# Antibody Fv changes at the surface of a *Pseudomonas* cephalosporin hydroxylase

The most distinctive residue of this site is a phenylalanine. It lies on a target helix that also carries an aspartate, an arginine and a glutamine, so a binder meets an aromatic surface ringed by charged and polar groups. The target is cephalosporin hydroxylase from *Pseudomonas*, and the binder is an antibody Fv made of a heavy-chain domain (VH) and a light-chain domain (VL). Everything said here about structure or binding was computed, and none of it was measured.

Target sequence: MQVFSQGVNGANRWKGLPLLKGVYDFTLYPLMLEHIKPATIFEFGSEAGGSAVWLADLMRMFNLDCHVYSVDLAPPLTRHDQVTFIQGDAHSPEKTFPADFLRQAPHPWLVIEDSHVNIGGILAHFSAHMQPGDYFIIEDENAESEIGQHLLLNPNQYRVDTFFTDYFGYNATCSPDQILAFMPA
Starting design: VH: QVQLVQSGAEVKKPGASVKVSCKASGYTFTNKNIHWVRQAPGQRLEWMGWIRLGNGETRYSQKFQDRVTITRDTSTTTAYMELSSLRSEDTAVYYCALGPISPWSKLPDIWGQGTMVTVSS VL: DIVMTQSPDSLAVSLGERATINCKSSQSLQIWDDEKNLLAWYQQKPGQPPNLLIYWADERASGVPDRFSGSGSGTDFTLTISSLQAEDVAVYYCHQYFSFPPTFGGGTKVEIK

Predicted structure:
Amino acid sequence: MQVFSQGVNGANRWKGLPLLKGVYDFTLYPLMLEHIKPATIFEFGSEAGGSAVWLADLMRMFNLDCHVYSVDLAPPLTRHDQVTFIQGDAHSPEKTFPADFLRQAPHPWLVIEDSHVNIGGILAHFSAHMQPGDYFIIEDENAESEIGQHLLLNPNQYRVDTFFTDYFGYNATCSPDQILAFMPA
Amino acid sequence: QVQLVQSGAEVKKPGASVKVSCKASGYTFTNKNIHWVRQAPGQRLEWMGWIRLGNGETRYSQKFQDRVTITRDTSTTTAYMELSSLRSEDTAVYYCALGPISPWSKLPDIWGQGTMVTVSS
Amino acid sequence: DIVMTQSPDSLAVSLGERATINCKSSQSLQIWDDEKNLLAWYQQKPGQPPNLLIYWADERASGVPDRFSGSGSGTDFTLTISSLQAEDVAVYYCHQYFSFPPTFGGGTKVEIK
């Protein structure tokens, strides 16, 4: 049985920036990054920029070339050499990341949905360009129906990576279907 | 600290081919890409194509795509540009350069020293 | 292809004076509506490769003196050398990296008057 603390989520910082992650995520993300070794991370929902900077710093500490694209309607002023903060609307992911952009972005990809809007649209847009080794993480437990609908319509496209969803025990993350490995049959 | 070191100057006759090398040193083999750009005397820089060193994926300028072949050797971290059916107007300095790690990101400032290719009868 | 047009073709400026170089692209280079533009400025001296001065239209590359500045958005861009030094004699090129093929301007030769 996992245990969450609301106060712990609000207390975490990275380089002085708020980092709104659960305590289990602080273990899971480094493990996922080392497993996936993403060359490109796409993040929807930048907040103050803490998570984007944290992920970029972790990849640098692992001595892996990686660039983070972090999208928000109101991007932060934070700067980092390995992060591009983008003003963009998650309802129109094709405008932020058009096909020509995505064809140039090196794989493996890690796509993190944390804006809590248009999860189905973001899934659909990126799924058209995904390759084996790419991952999709949805950090919104309330998105189970949108994720389930996409997976139902595309049954051989993703697998839930239960090594990560169940790392601290059954349902130790926010949702058992939030960590999707692109593994087309 | 990344450096790009190119092969030496070449003199060729019309109709021949030339192969220029670009060795990347001081860097671990990763997702880097190498662009090839040429500059005829007194002319602007002209992009020819690129290769991603990690997987060998290439993209060519439409102007050159039927005459240029870009390859790499992962064991030596070296890119090669071969231009065939040479003409006198192919006389130029040929450069390799690093591109951005990911699209639309920070633009690096790392260029090879240039390789002069002279095509004359 | 995106056509890059520079003006003037050559420019003679007294030491310590301001030099201004203009570049126009045939289509907008602006991305993400956040004022980023995929335009770079290069300096090239005889017998040398190009040297990056500015990227994203207004960001100085590492080690570039603060007398070099870039401005502009969309299709109209400017490189300014606020106080010309002897070592700034070179040809300057604008460059778009918005779309393939990436293209360069025709160059502006800067000389001391």

Residues are numbered sequentially along each chain shown, not by an antibody scheme. The phenylalanine is target Phe101, and its helix neighbours are Asp100, Arg103 and Gln104. In the starting model, Pro103 and Trp104 of the third VH loop (CDR-H3) packed against Phe101. VH Lys32 formed a salt bridge with target Asp65, and VL Trp32 lay against target Thr84, Ile86 and Thr96. The starting design was the first baseline.

## 1. VH Ser105 to Thr

VH Ser105, in CDR-H3, packed against target His67. The change to threonine was predicted to boost binding, so it was carried into the baseline. Thr105 kept the contact with His67 and added one with target Tyr69, although nearby VH Ser102 lost its own contact with Tyr69. The likely reason is size: threonine has one more methyl group than serine, which gives it more nonpolar surface.

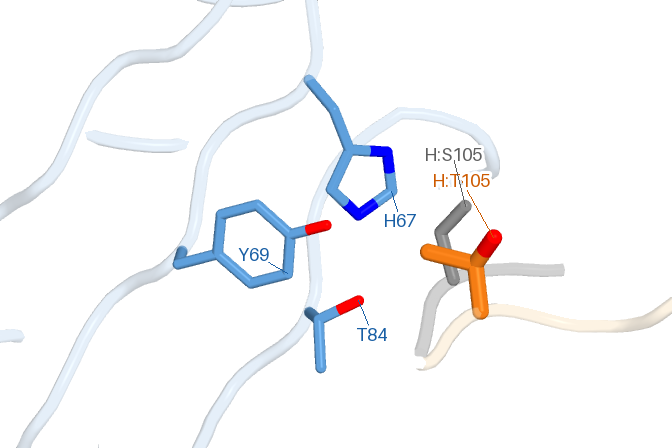
Close-up of VH Ser105 to Thr with target His67, Tyr69 and Thr84; the old side chain is gray, the new one orange and the target residues blue. Dashes in these pictures mark polar contacts in a single prediction; only those that persist from model to model count as bonds in the text.

## 2. VH Ile101 to Arg

VH Ile101, also in CDR-H3, made only marginal contact with target Asp65 and Pro106. Replacing it with arginine gave a large predicted loss, and the baseline stayed as it was. The model did not settle on a reliable placement, so no new contacts could be read. Arginine's positive charge might have been expected to suit Asp65, so the contacts do not explain the size of the loss.

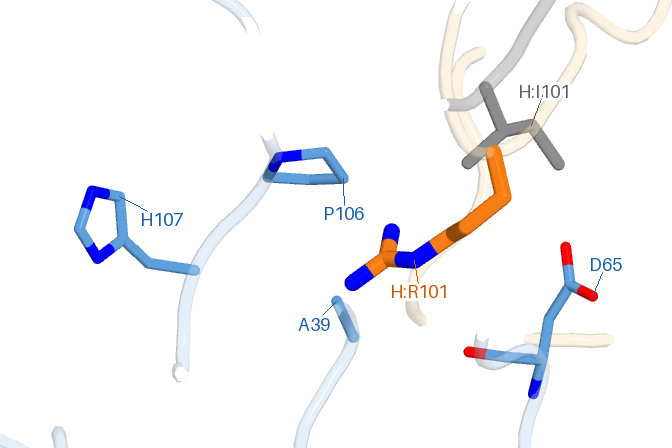
Close-up of VH Ile101 to Arg with target Asp65, Pro106, Ala39 and His107.

## 3. VH Pro103 to Met

VH Pro103 made a hydrogen bond through its backbone to target Tyr69 and packed on Phe101, Gln104 and Ala105. Methionine here was expected to hurt binding badly, and the change was not kept. Again the predicted complex was too uncertain to show what the new side chain touched. Methionine is longer and more flexible than proline, which may not suit a position in such close contact with the target.

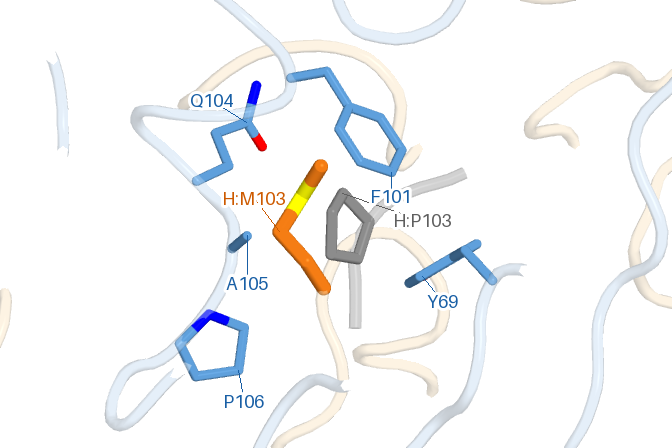
Close-up of VH Pro103 to Met with target Tyr69, Phe101, Gln104, Ala105 and Pro106.

## 4. VH Pro103 to Trp and VH Thr105 to Leu

This trial changed two CDR-H3 positions together. Pro103 had the contacts just described, while Thr105 packed on target His67 and Tyr69. The pair was predicted to diminish binding severely, leaving the baseline unchanged. No dependable placement emerged for either new residue. Both are larger than the residues they replaced, so crowding is a plausible cause, but the trial cannot say which change did the harm.

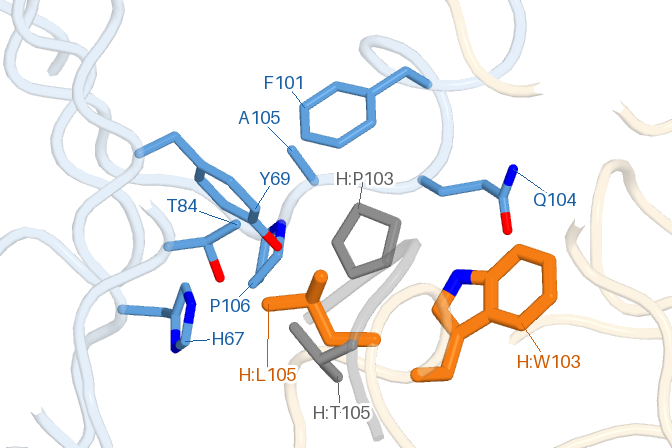
Close-up of VH Pro103 to Trp and VH Thr105 to Leu, laid onto the earlier design's pose, with target His67, Tyr69, Thr84, Phe101, Gln104, Ala105 and Pro106.

## 5. VL Asp34 to Asn and VL Ser99 to Gly

Both changes were in the light chain. Asp34, in CDR-L1, had no lasting contact with the target, and Ser99, in CDR-L3, packed on target Asp100. Together they brought a predicted gain and entered the baseline. Asn34 now packed on target Gln87, whereas Gly99 touched nothing steadily. The side chain of VH Arg52 was also modelled in a hydrogen bond to the backbone of Gln104. Swapping a charged side chain for a neutral one beside Gln87 may have helped, but the two changes were not separated.

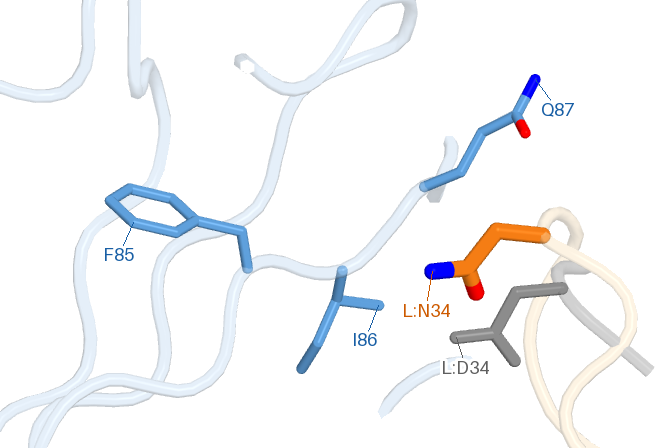
Close-up of VL Asp34 to Asn with target Phe85, Ile86 and Gln87.

## 6. VH Thr30 to Ile and VH Arg52 to Ser

Thr30, in CDR-H1, made only slight contact with target Asp65. Arg52, in CDR-H2, used its side chain to hydrogen-bond to the backbone of Gln104. The double change was expected to hurt binding, and the baseline was retained. Ile30 touched Asp65 as lightly as before, while Ser52 had no steady contact. VH Ile101 also lost its packing on Pro106, and VL Trp56 its packing on Thr84. Serine is much shorter than arginine, which probably explains the missing hydrogen bond, though the loss cannot be assigned to one change.

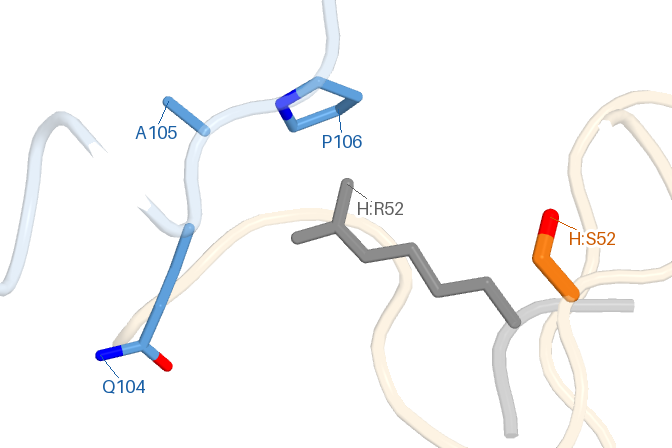
Close-up of VH Arg52 to Ser with target Gln104, Ala105 and Pro106.

## 7. VH Arg59 to Tyr and VH Ser102 to Tyr

Arg59, in CDR-H2, formed a salt bridge with target Asp100, and Ser102, in CDR-H3, packed on His67. Changing both to tyrosine was predicted to boost binding, and the pair joined the baseline. Tyr59 gave up the salt bridge and packed on Gln104. Tyr102 reached further, with side-chain hydrogen bonds to the backbone of Asp65 and Cys66 and packing on Cys66, His67 and Pro106. VH Asn31 gained a hydrogen bond to Asp65, and Arg52 gained packing on Pro106, while VL Trp56 lost its contact with Thr84. A large aromatic side chain with a polar end plausibly suits the surface around Cys66, but this trial did not test Tyr102 alone.

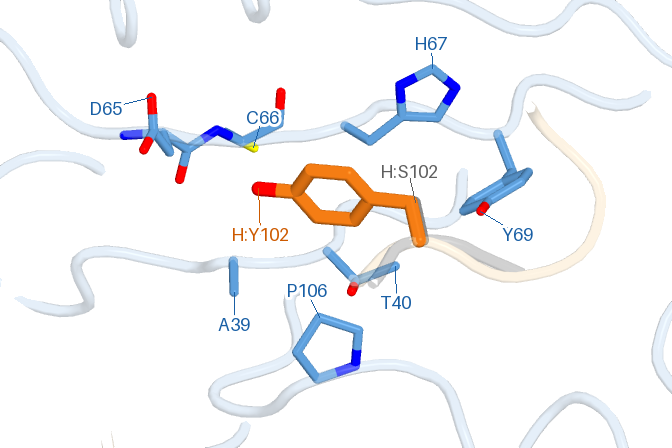
Close-up of VH Ser102 to Tyr with target Ala39, Thr40, Asp65, Cys66, His67, Tyr69 and Pro106.

## 8. VH Tyr102 to Ser and VL Asp33 to Val

Here Tyr102, with the contacts just described, was returned to serine. At the same time VL Asp33 in CDR-L1, which packed on target Gln87 and paired with it backbone to backbone, became valine. A large predicted loss followed, and neither change was kept. Ser102 touched only His67, and Val33 packed on Ile86 instead of Gln87. The whole pose shifted, and VH Asn31 and Tyr59 lost their contacts with Asp65 and Gln104. Serine's smaller size fits the lost contacts around Cys66, but the valine may have contributed too.

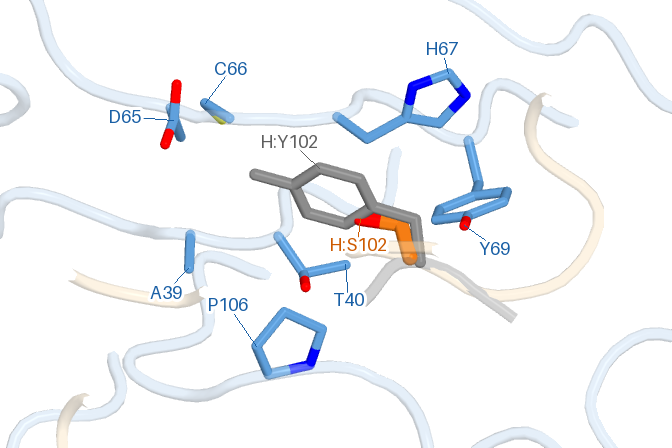
Close-up of VH Tyr102 to Ser with target Ala39, Thr40, Asp65, Cys66, His67, Tyr69 and Pro106.

## 9. VL Pro102 to Arg

VL Pro102, in CDR-L3, had no steady contact with the target. Arginine in its place was expected to help binding, and it became part of the baseline. Arg102 formed a hydrogen bond to Gln104. Elsewhere, VH Pro103 and VL Trp32 gained packing on Tyr69, and VH Asn31 moved from Asp65 to Pro106. VH Tyr59 no longer packed on Gln104. The likely benefit is a long, polar side chain that can reach a polar target residue.

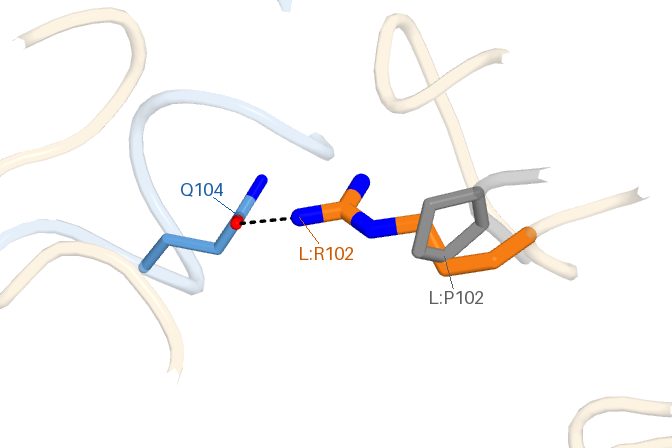
Close-up of VL Pro102 to Arg with target Gln104.

## 10. VH Asn55 to Tyr

VH Asn55, in CDR-H2, made only faint contact with target Gln131. With tyrosine there, predicted binding was essentially unchanged, and the baseline kept its asparagine. Tyr55 did pack on His107 and Gln131. The contacts do not explain why this added packing brought no benefit.

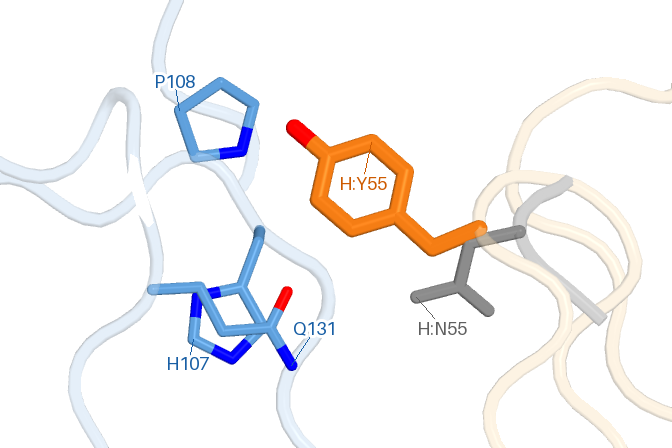
Close-up of VH Asn55 to Tyr with target His107, Pro108 and Gln131.

## 11. VL Arg102 to Ala

This trial removed the VL Arg102 side chain that hydrogen-bonded to Gln104. The result was a predicted loss, so arginine stayed. Ala102 had no steady contact. VL Phe100 also lost its backbone hydrogen bond to Asp100 and its packing on Arg103, and VL Trp32 lost its contact with Tyr69. Alanine is short and nonpolar and cannot replace arginine's polar contact, which probably accounts for part of the loss.

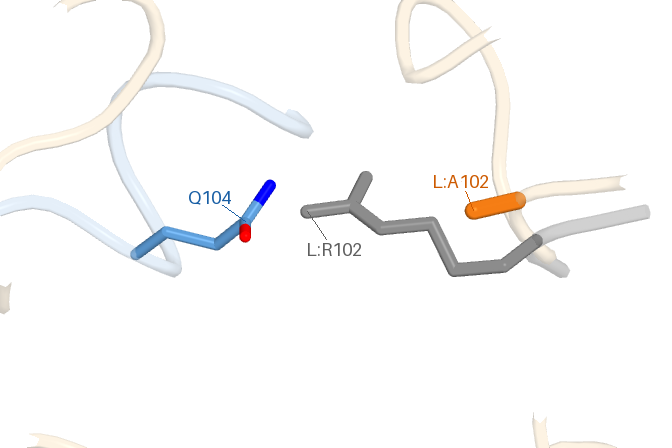
Close-up of VL Arg102 to Ala with target Gln104.

## 12. VH Arg52 to Met and VL Phe100 to Ser

Arg52 hydrogen-bonded to the backbone of Gln104 and packed on Pro106. VL Phe100, in CDR-L3, made a backbone hydrogen bond to Asp100 and packed on Arg103 and Gln104. Changing both was predicted to diminish binding, and the baseline stood. Met52 packed on Gln104 but lost the hydrogen bond, and Ser100 kept only a hydrogen bond to Asp100. A few new contacts elsewhere, including VH Trp50 on Gln104, did not make up the difference. Methionine lacks arginine's charge and serine lacks phenylalanine's aromatic bulk, so either change could have contributed.

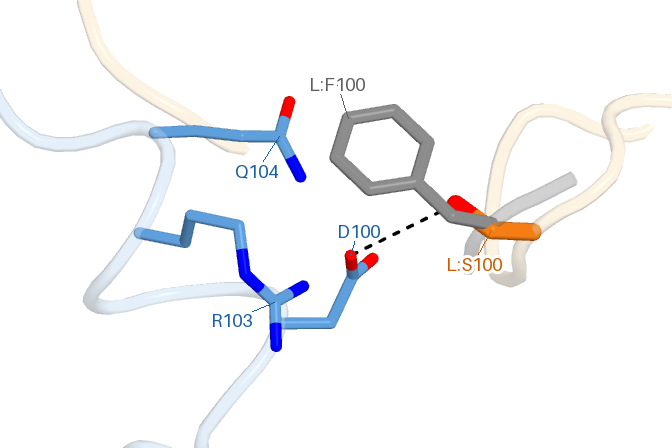
Close-up of VL Phe100 to Ser with target Asp100, Arg103 and Gln104.

## 13. VH Tyr102 to Gly

This trial changed Tyr102 alone. In the baseline its side chain hydrogen-bonded to the backbone of Cys66 and packed on Cys66, His67 and Pro106. Glycine was expected to hurt binding, and tyrosine was kept. Gly102 had only marginal contact with Tyr69 and Pro106. VH Asn31 picked up a hydrogen bond to the backbone of Asp65, and Ile101 packed on His67, but neither compensated. The simplest inference is that glycine, with no side chain beyond a hydrogen, left the surface around Cys66 poorly covered.

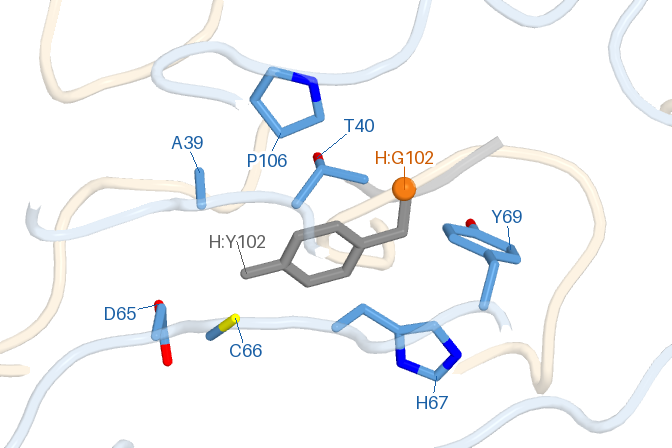
Close-up of VH Tyr102 to Gly with target Ala39, Thr40, Asp65, Cys66, His67, Tyr69 and Pro106.

## 14. VH Asn31 to Lys and VH Tyr102 to Asn

Asn31, in CDR-H1, packed on Pro106, and Tyr102 had the same contacts as in the previous trial. The two changes together gave a large predicted loss and were not adopted. Lys31 packed on Asp65 and hydrogen-bonded to its backbone, while Asn102 retained only packing on His67. Asparagine is polar but smaller than tyrosine and not aromatic, which fits the lost contacts, though the share due to Lys31 is unknown.

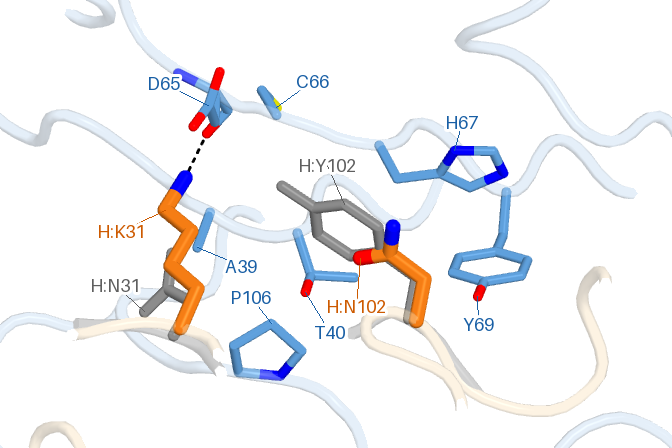
Close-up of VH Asn31 to Lys and VH Tyr102 to Asn with target Ala39, Thr40, Asp65, Cys66, His67, Tyr69 and Pro106.

## The overall best design

The best design was the baseline set in trial 9. It carried VH Tyr59, Tyr102 and Thr105 and VL Asn34, Gly99 and Arg102, and its predicted binding was far better than that of the starting design.

Final design: VH: QVQLVQSGAEVKKPGASVKVSCKASGYTFTNKNIHWVRQAPGQRLEWMGWIRLGNGETYYSQKFQDRVTITRDTSTTTAYMELSSLRSEDTAVYYCALGPIYPWTKLPDIWGQGTMVTVSS VL: DIVMTQSPDSLAVSLGERATINCKSSQSLQIWDNEKNLLAWYQQKPGQPPNLLIYWADERASGVPDRFSGSGSGTDFTLTISSLQAEDVAVYYCHQYFGFPRTFGGGTKVEIK

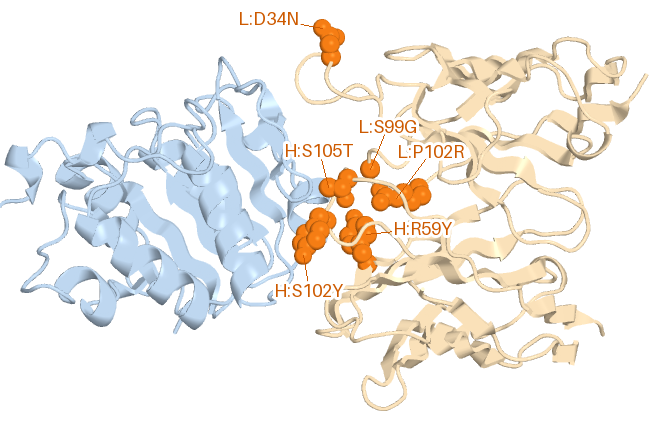
The whole final complex, with the target pale blue, the binder pale orange and the side chains that differ from the start shown as orange spheres.

## What this target wants from a binder

The predictions favor a CDR-H3 that covers the surface from Cys66 to Phe101. At VH 102 they favor tyrosine, a large aromatic with a polar end. Glycine alone was worse there, and serine and asparagine did poorly alongside other changes. At VH 103 they favor proline: methionine alone was very costly, and tryptophan fared no better in a pair. Threonine was favored over serine at VH 105, while leucine was tried only in that same failed pair. VH 101 is best left as isoleucine, and arginine there is to be avoided.

Around the helix, the predictions favor long, polar side chains that reach Gln104. Arginine at VL 102 has the clearest support, since it outperformed both proline and alanine in single changes. Arginine at VH 52 also looks valuable, but serine and methionine were each tested there with a second change. The same doubt applies to the aromatic VL Phe100.

Other lessons are looser. The salt bridge from VH 59 to Asp100 appears dispensable, since a pair of changes that removed it still improved predicted binding. VH 55 tolerated tyrosine without gain, a reminder that added contact does not always mean better predicted binding. VH Trp104 and VL Trp32 touch Phe101 in the final model, but neither was varied, so their importance remains untested.